# Designing a minibinder for a DUF120 domain-containing protein

The target is a bacterial DUF120 domain-containing protein.

Target sequence: MERTLPGILVRGHQVASRPSADYPYSTLEKQKPYFKRLGLDLGKYFNGTLNISISPLTYEMSAPEFTFPLVEWTDLHPPETFSFSRCKVRFRERVYEGWVYYPHPETKRNHFQDASLIEVIADEIEGIRYGDALEIVVNLREITVRDG

Starting binder sequence: GLPSLAEFRAMRRRELDETFRDFEEYARRKAAGRGEAELERRLRRVEEERRKVEANFDRAVREDWEGLREEHRRLQQ

This is the structural model for those sequences.
Amino acid sequence: MERTLPGILVRGHQVASRPSADYPYSTLEKQKPYFKRLGLDLGKYFNGTLNISISPLTYEMSAPEFTFPLVEWTDLHPPETFSFSRCKVRFRERVYEGWVYYPHPETKRNHFQDASLIEVIADEIEGIRYGDALEIVVNLREITVRDG
Amino acid sequence: GLPSLAEFRAMRRRELDETFRDFEEYARRKAAGRGEAELERRLRRVEEERRKVEANFDRAVREDWEGLREEHRRLQQ
Repeated sequence: MERTLPGILVRGHQVASRPSADYPYSTLEKQKPYFKRLGLDLGKYFNGTLNISISPLTYEMSAPEFTFPLVEWTDLHPPETFSFSRCKVRFRERVYEGWVYYPHPETKRNHFQDASLIEVIADEIEGIRYGDALEIVVNLREITVRDG
Repeated sequence: GLPSLAEFRAMRRRELDETFRDFEEYARRKAAGRGEAELERRLRRVEEERRKVEANFDRAVREDWEGLREEHRRLQQ
């Protein structure tokens, strides 16, 4: 069962080894080979995430298709756990397939994840800019969506 | 509100410094009991990564700050 959520493309948080704009998506590029070895090949997608605010709705990764615990993708900090669920993004009558990308807060340095911010790995969306409205389609068997 | 460029840069500088302090501490923990050569290898790796981030710092901060301003302007409409 799918649900379409209205969202706004926003800039994500840049924390830790990611004070520069280059570092966050360089991070995904370094992580992808590890995910591939664990069974999820994200090689065709852009090496950055779309940060989609669904505020005031919130979400939880209740039963994601993949969860990779304690992935050692770098030797600079402790391992991180990642979950993934298939999704679609809709913008200006085009549909882009992708994956919700969820680094678990309990393995992050700051133990923080904005409950209204969905990160999506997909191809680049032509013409989109921060602040643009779009839609994200999620699988309700995998992701729980709540009002405020 | 929206921070000035100077405020945004200062915040990003603090985040960068804190991050690399944490990376250094992790390097020391992982090298504990493994000899001085292992510690030096790990600390050199941290320093190398810091150099990459520092080389891009001012450009990245300005680009991010300009993006935040545009996002804010568009959301005010």

None of these binders has been made or assayed, so every structure and binding effect is a prediction.

## Along helix 2

What happens when helix 2 takes E49Y, D64L and E70V together? Affinity is expected to fall sharply, so the starting design remains the parent sequence, the best so far. In the parent, binder Glu49 rests on target Leu76, while Asp64 and Glu70 form salt bridges with target Arg11 and Arg129. The mutant cannot be placed reliably, perhaps because both charge pairs are removed.

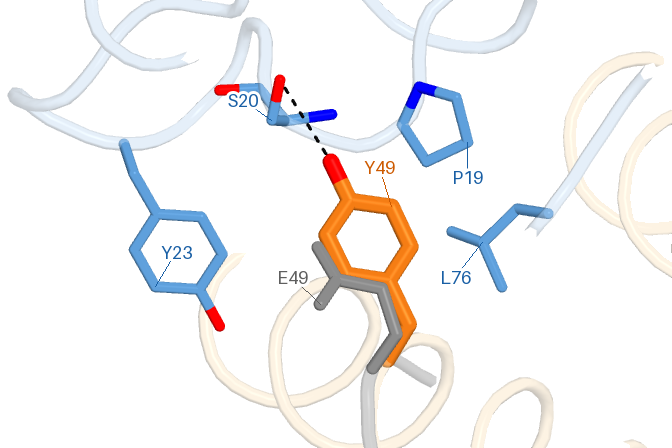
E49Y, with the old side chain in gray, the new one in orange and target Pro19, Ser20, Tyr23 and Leu76 in blue. Dashes in these pictures mark polar contacts in a single prediction; a bond that most other predictions lack is treated as absent in the text.

Does V53F in helix 2 make a difference? Predicted affinity is essentially unchanged, and the parent stays. Valine has no consistent partner, whereas phenylalanine reaches target Tyr23. An added contact need not bring a benefit.

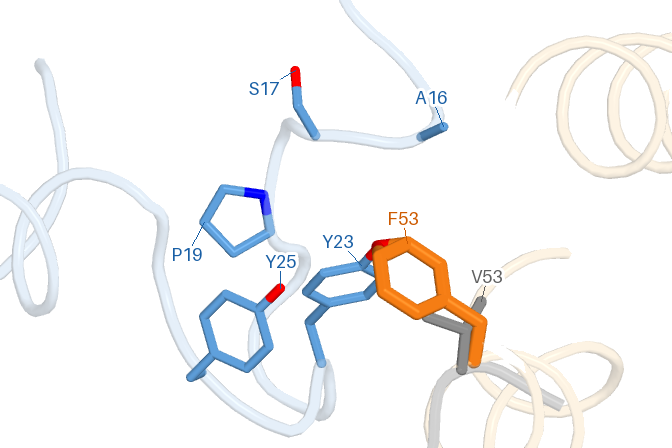
V53F beside target Pro19, Tyr23 and Tyr25.

What about R42Y in the same helix? It is expected to reduce affinity and is dropped. Arginine grazes target Asp75, and the neutral tyrosine makes no lasting contact, so a charge attraction may be lost. Binder Lys30 gains a hydrogen bond to that aspartate's backbone, but binder Leu68 leaves target Arg11.

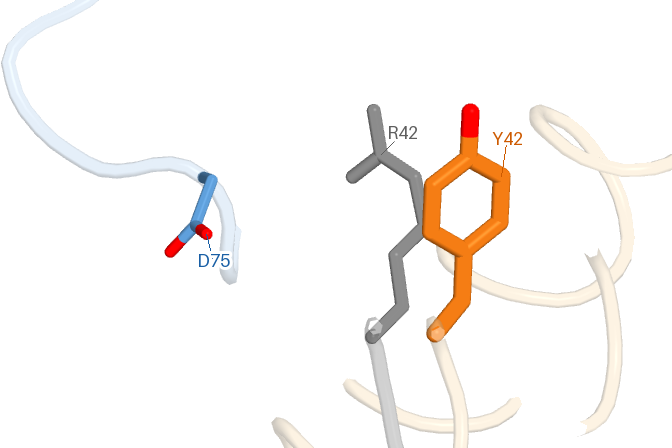
R42Y near target Asp75.

How does E15Y in helix 1 fare with E70R and E71K in helix 2? The trio is expected to reduce affinity greatly, leaving no dependable binding arrangement. Binder Glu15 only brushes target Gln14, but Glu70 pairs with target Arg129, and Glu71 lies against target Val10 and Tyr130 while hydrogen-bonding to the Arg11 backbone. Positive replacements may be repelled by these arginines.

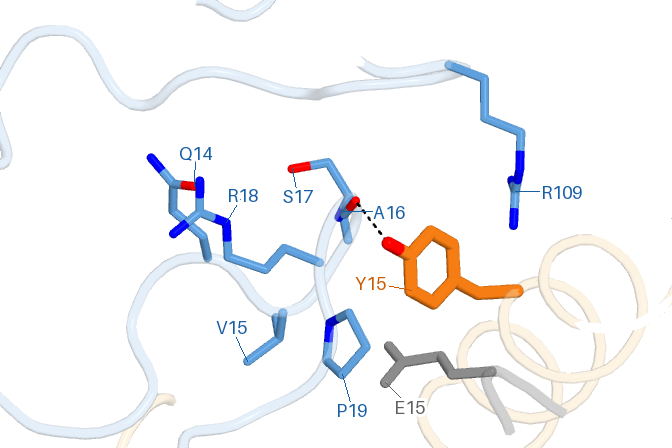
E15Y with target Gln14 through Pro19 and Arg109.

## The face of helix 1

What follows from E15D and F23V in helix 1, plus E63Q in helix 2? A large drop in affinity is predicted. Binder Val23 still meets target Leu76 and His77, though it offers less surface than phenylalanine. Position 15 loses its faint touch on target Gln14, position 63 still skims target Arg11, and binder Asp22 loses its salt bridge to target Arg109. No one substitution can be blamed.

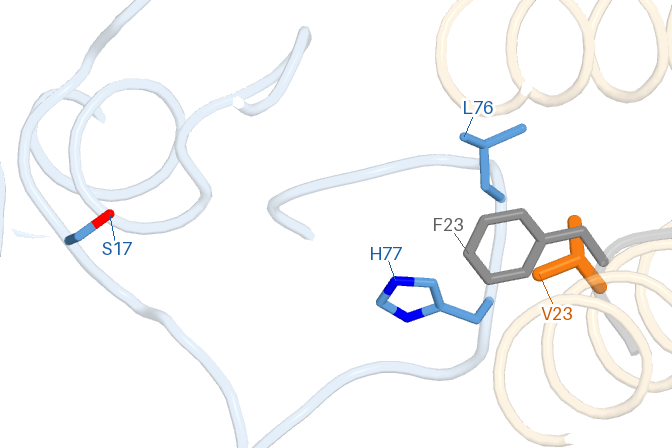
F23V beside target Ser17, Leu76 and His77.

And F23T alone? This is expected to reduce affinity substantially. Threonine keeps target Leu76 but loses His77, suggesting that a short, branched side chain cannot cover this loop as a ring does. Elsewhere, the binder gains contacts with target Pro19 and Ile8, while its Glu71 leaves target Tyr130.

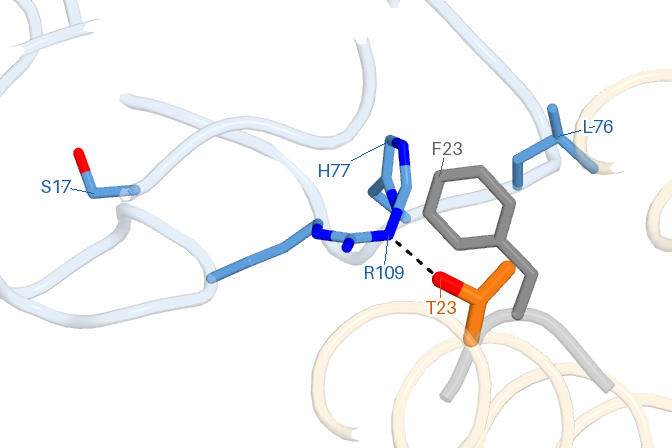
F23T with target Ser17, Leu76, His77 and Arg109.

What does E18Q do in helix 1? Affinity is expected to hold steady, and the substitution is not kept. Glutamate only grazes target Arg109 and glutamine has no stable partner, so this charge appears to contribute little.

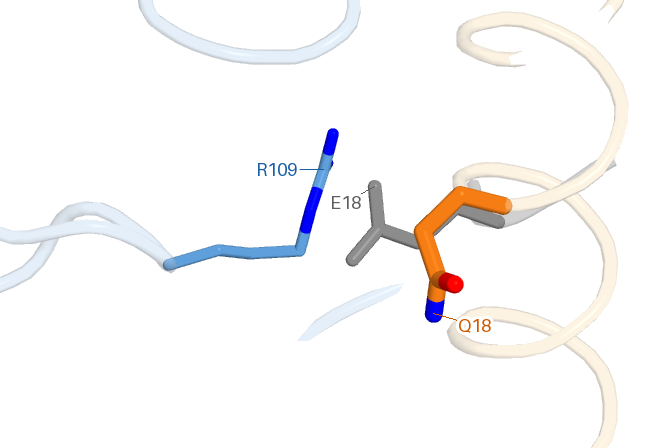
E18Q near target Arg109.

What of T19F next door? It is expected to reduce affinity severely. Binder Thr19 hydrogen-bonds to target Arg109, whereas the mutant has no trustworthy placement. Phenylalanine lacks the hydroxyl and may be too bulky here.

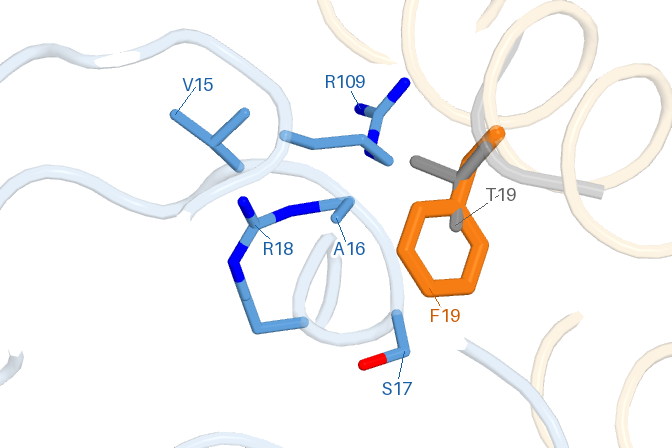
T19F laid onto the parent's pose, with target Val15 through Arg18 and Arg109.

## Charged and aromatic positions

How does E70S in helix 2 compare with the parent sequence, still the starting design? Predicted affinity falls. Short, neutral serine gives up the salt bridge to target Arg129, and binder Glu71 loses its hydrogen bond to the backbone of target Arg11. The charge pair may help position its neighbor.

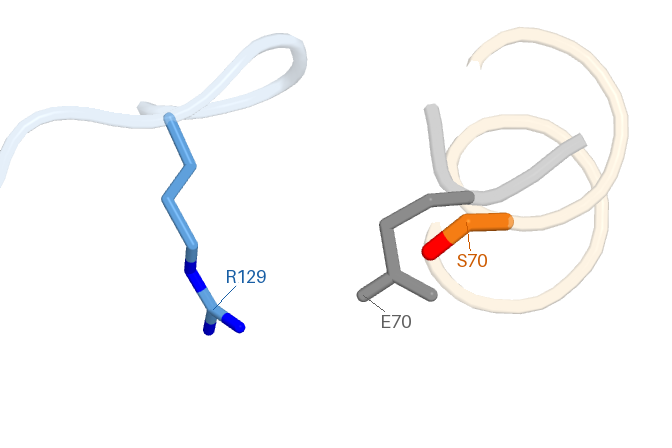
E70S near target Arg129.

What does F23Y do in helix 1? It is expected to enhance affinity, and this mutant becomes the parent sequence. The ring still lies against target Leu76 and His77, but the binder shifts, bringing its Asn56 and Ala60 against the target's own Tyr23. No hydrogen bond to the target appears for the added hydroxyl, so the benefit may come from repositioning.

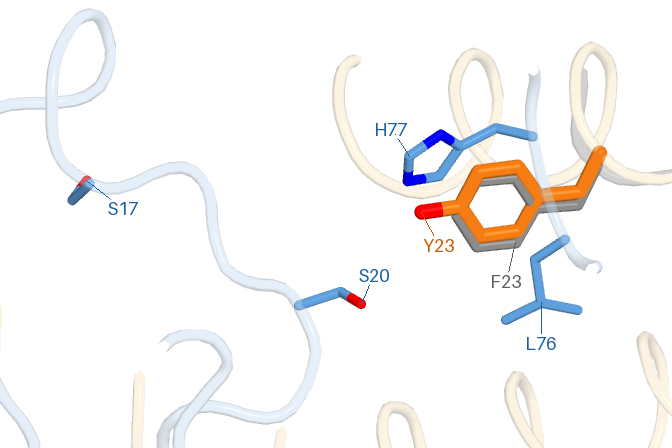
F23Y with target Ser17, Ser20, Leu76 and His77.

What about Y26W, one turn along? The substitution is expected to reduce affinity and is discarded. Tryptophan retains tyrosine's contacts with target Leu76, His77 and Pro78, adds Pro79 and hydrogen-bonds to the His77 backbone. Binder Asn56 leaves target Tyr23, but the contacts do not clearly explain the decline.

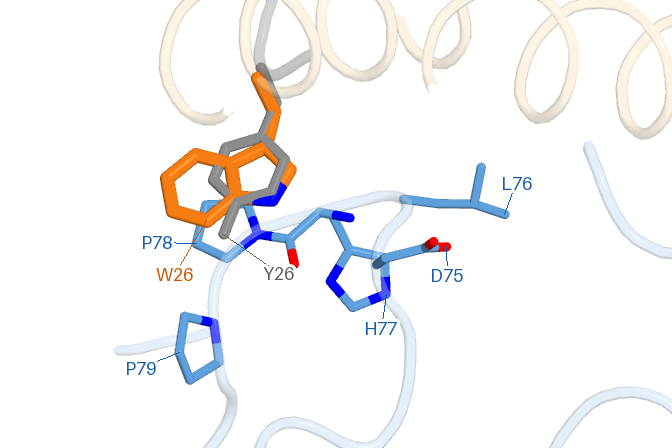
Y26W beside target Asp75 through Pro79.

How does helix 2 respond to D64Y, E71F and R74E? Affinity is expected to drop steeply. Binder Tyr64 trades the salt bridge with target Arg11 for packing on Arg11 and His13 and hydrogen bonds to the Gly12 and His13 backbone. Phe71 meets target Ile8, Val10 and Gly131 but cannot hydrogen-bond to the Arg11 backbone. Glu74 loses arginine's salt bridge to target Asp132 and bond to the Tyr130 backbone, and binder Asn56 and Ala60 leave target Tyr23. The new contacts seem poor compensation for matched polar pairs.

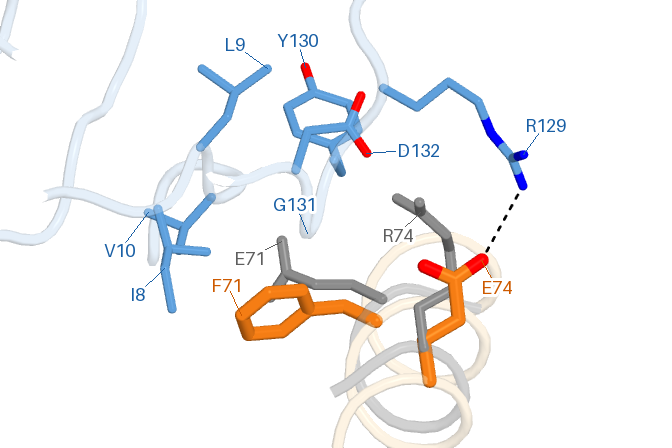
E71F and R74E with target Ile8 through Val10 and Arg129 through Asp132.

What do E49W, K52A and A60S do to the same helix? Together they are expected to reduce affinity greatly. Binder Trp49 keeps target Leu76 and adds Tyr23 and Tyr25, position 52 remains unengaged, and Ser60 exchanges target Tyr23 for a glancing touch on Arg18. The binder moves, and its Asn56 also loses that tyrosine. The bulky indole may displace it, though this is not tested separately.

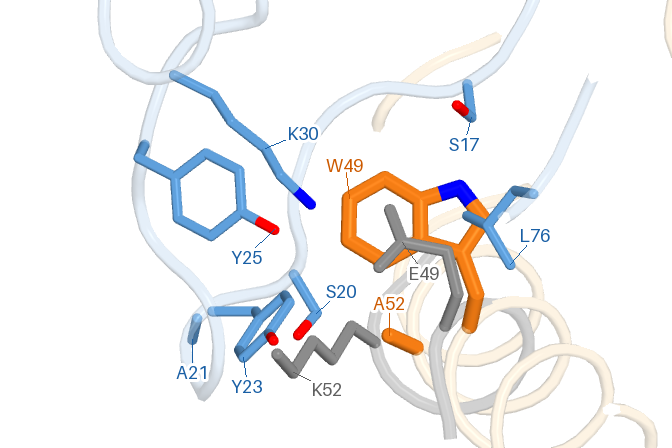
E49W and K52A near target Tyr23, Tyr25, Lys30 and Leu76.

Does D22N in helix 1 change anything? It is expected to reduce affinity. Asparagine still rests against target Arg109 but cannot form aspartate's salt bridge, and binder Asn56 loses target Tyr23. Because the two side chains are similar in size, charge is the likely cause.

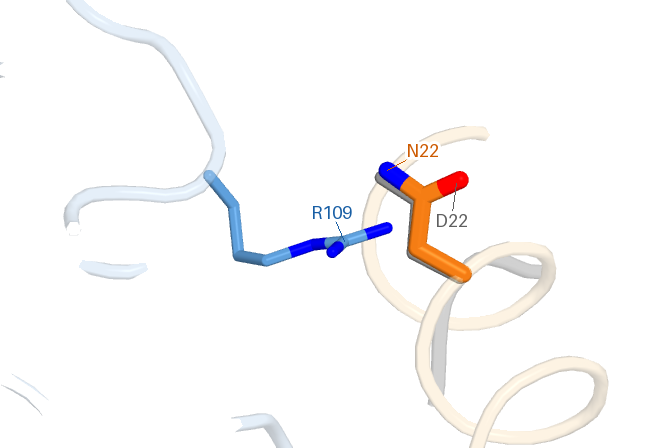
D22N beside target Arg109.

## Where the helices meet the target's loops

What comes of K52F, G67D and E71Q in helix 2? They are expected to enhance affinity, and all three join F23Y in the parent sequence. Phe52 replaces an unengaged lysine and settles against target Tyr23 and Pro24, ring surfaces suited to an aromatic partner. Where glycine only skims target Arg11, Asp67 forms a salt bridge and also meets Tyr130. Gln71 preserves glutamate's contacts, and binder Arg41 gains a salt bridge to target Asp75. The credit belongs to the combination.

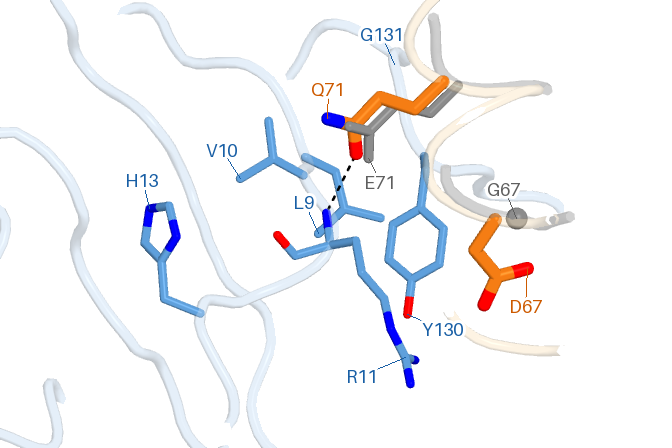
E71Q and G67D with target Val10, Arg11, His13 and Tyr130.

How does this parent take Y26S in helix 1? A large loss of affinity is predicted, so the tyrosine stays. The mutant's position on the target becomes uncertain, probably because serine is too small to span target Leu76, His77 and Pro78.

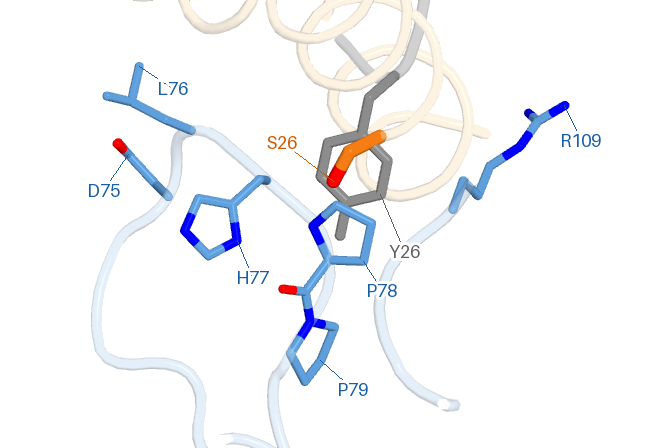
Y26S with target Asp75 through Pro79 and Arg109.

What if Y23I in helix 1 accompanies N56F and Q71G in helix 2? The set is expected to reduce affinity sharply. Ile23 keeps target Leu76 but loses His77, position 56 has no steady partner before or after, and Gly71 gives up glutamine's packing and hydrogen bond. The binder shifts, and its Arg41, Leu68 and Arg74 lose interactions too. Trimming side chains on both helices may unseat it.

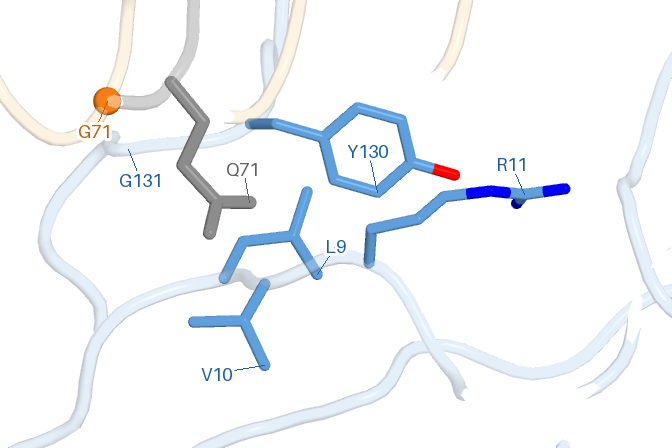
Q71G beside target Val10, Arg11, Tyr130 and Gly131.

What is the effect of A60K in helix 2? Affinity is expected to stay about the same, and alanine is retained. Alanine brushes target Tyr23, whereas lysine reaches target Val15 but brings its positive charge near Arg11. Packing and repulsion may cancel.

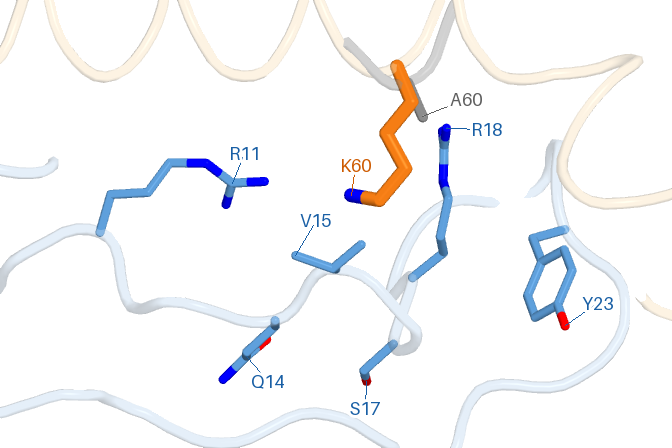
A60K with target Arg11, Val15 and Tyr23.

## The whole interface

The best design carries F23Y, K52F, G67D and E71Q, which together are expected to enhance affinity greatly over the start.

Final sequence: GLPSLAEFRAMRRRELDETFRDYEEYARRKAAGRGEAELERRLRRVEEERRFVEANFDRAVREDWEDLREQHRRLQQ

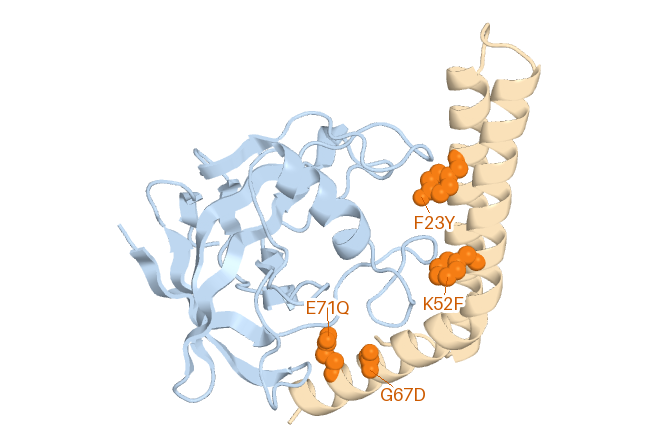
The final complex, with the target in pale blue, the binder in pale orange and side chains that differ from the start as orange spheres.

The predictions favor tyrosines at binder positions 23 and 26 against the target loop from Leu76 to Pro78, with binder Arg41, Arg42 and Arg45 around target Asp75. On helix 2, they favor Asp64 facing target Arg11 and Arg74 facing target Asp132, though neither is changed alone. They also favor, as a group, Phe52 against target Tyr23 and Pro24, Asp67 beside target Arg11, and a polar Gln71 that reaches that arginine's backbone.

Single substitutions support keeping the binder's small, polar Thr19 and acidic Asp22 and Glu70, although their original polar bonds to target Arg109 and Arg129 are not evident in the final model. The predictions disfavor neutralizing those two acids, shrinking either tyrosine, enlarging position 26 to tryptophan, and introducing phenylalanine at 19 or tyrosine at 42.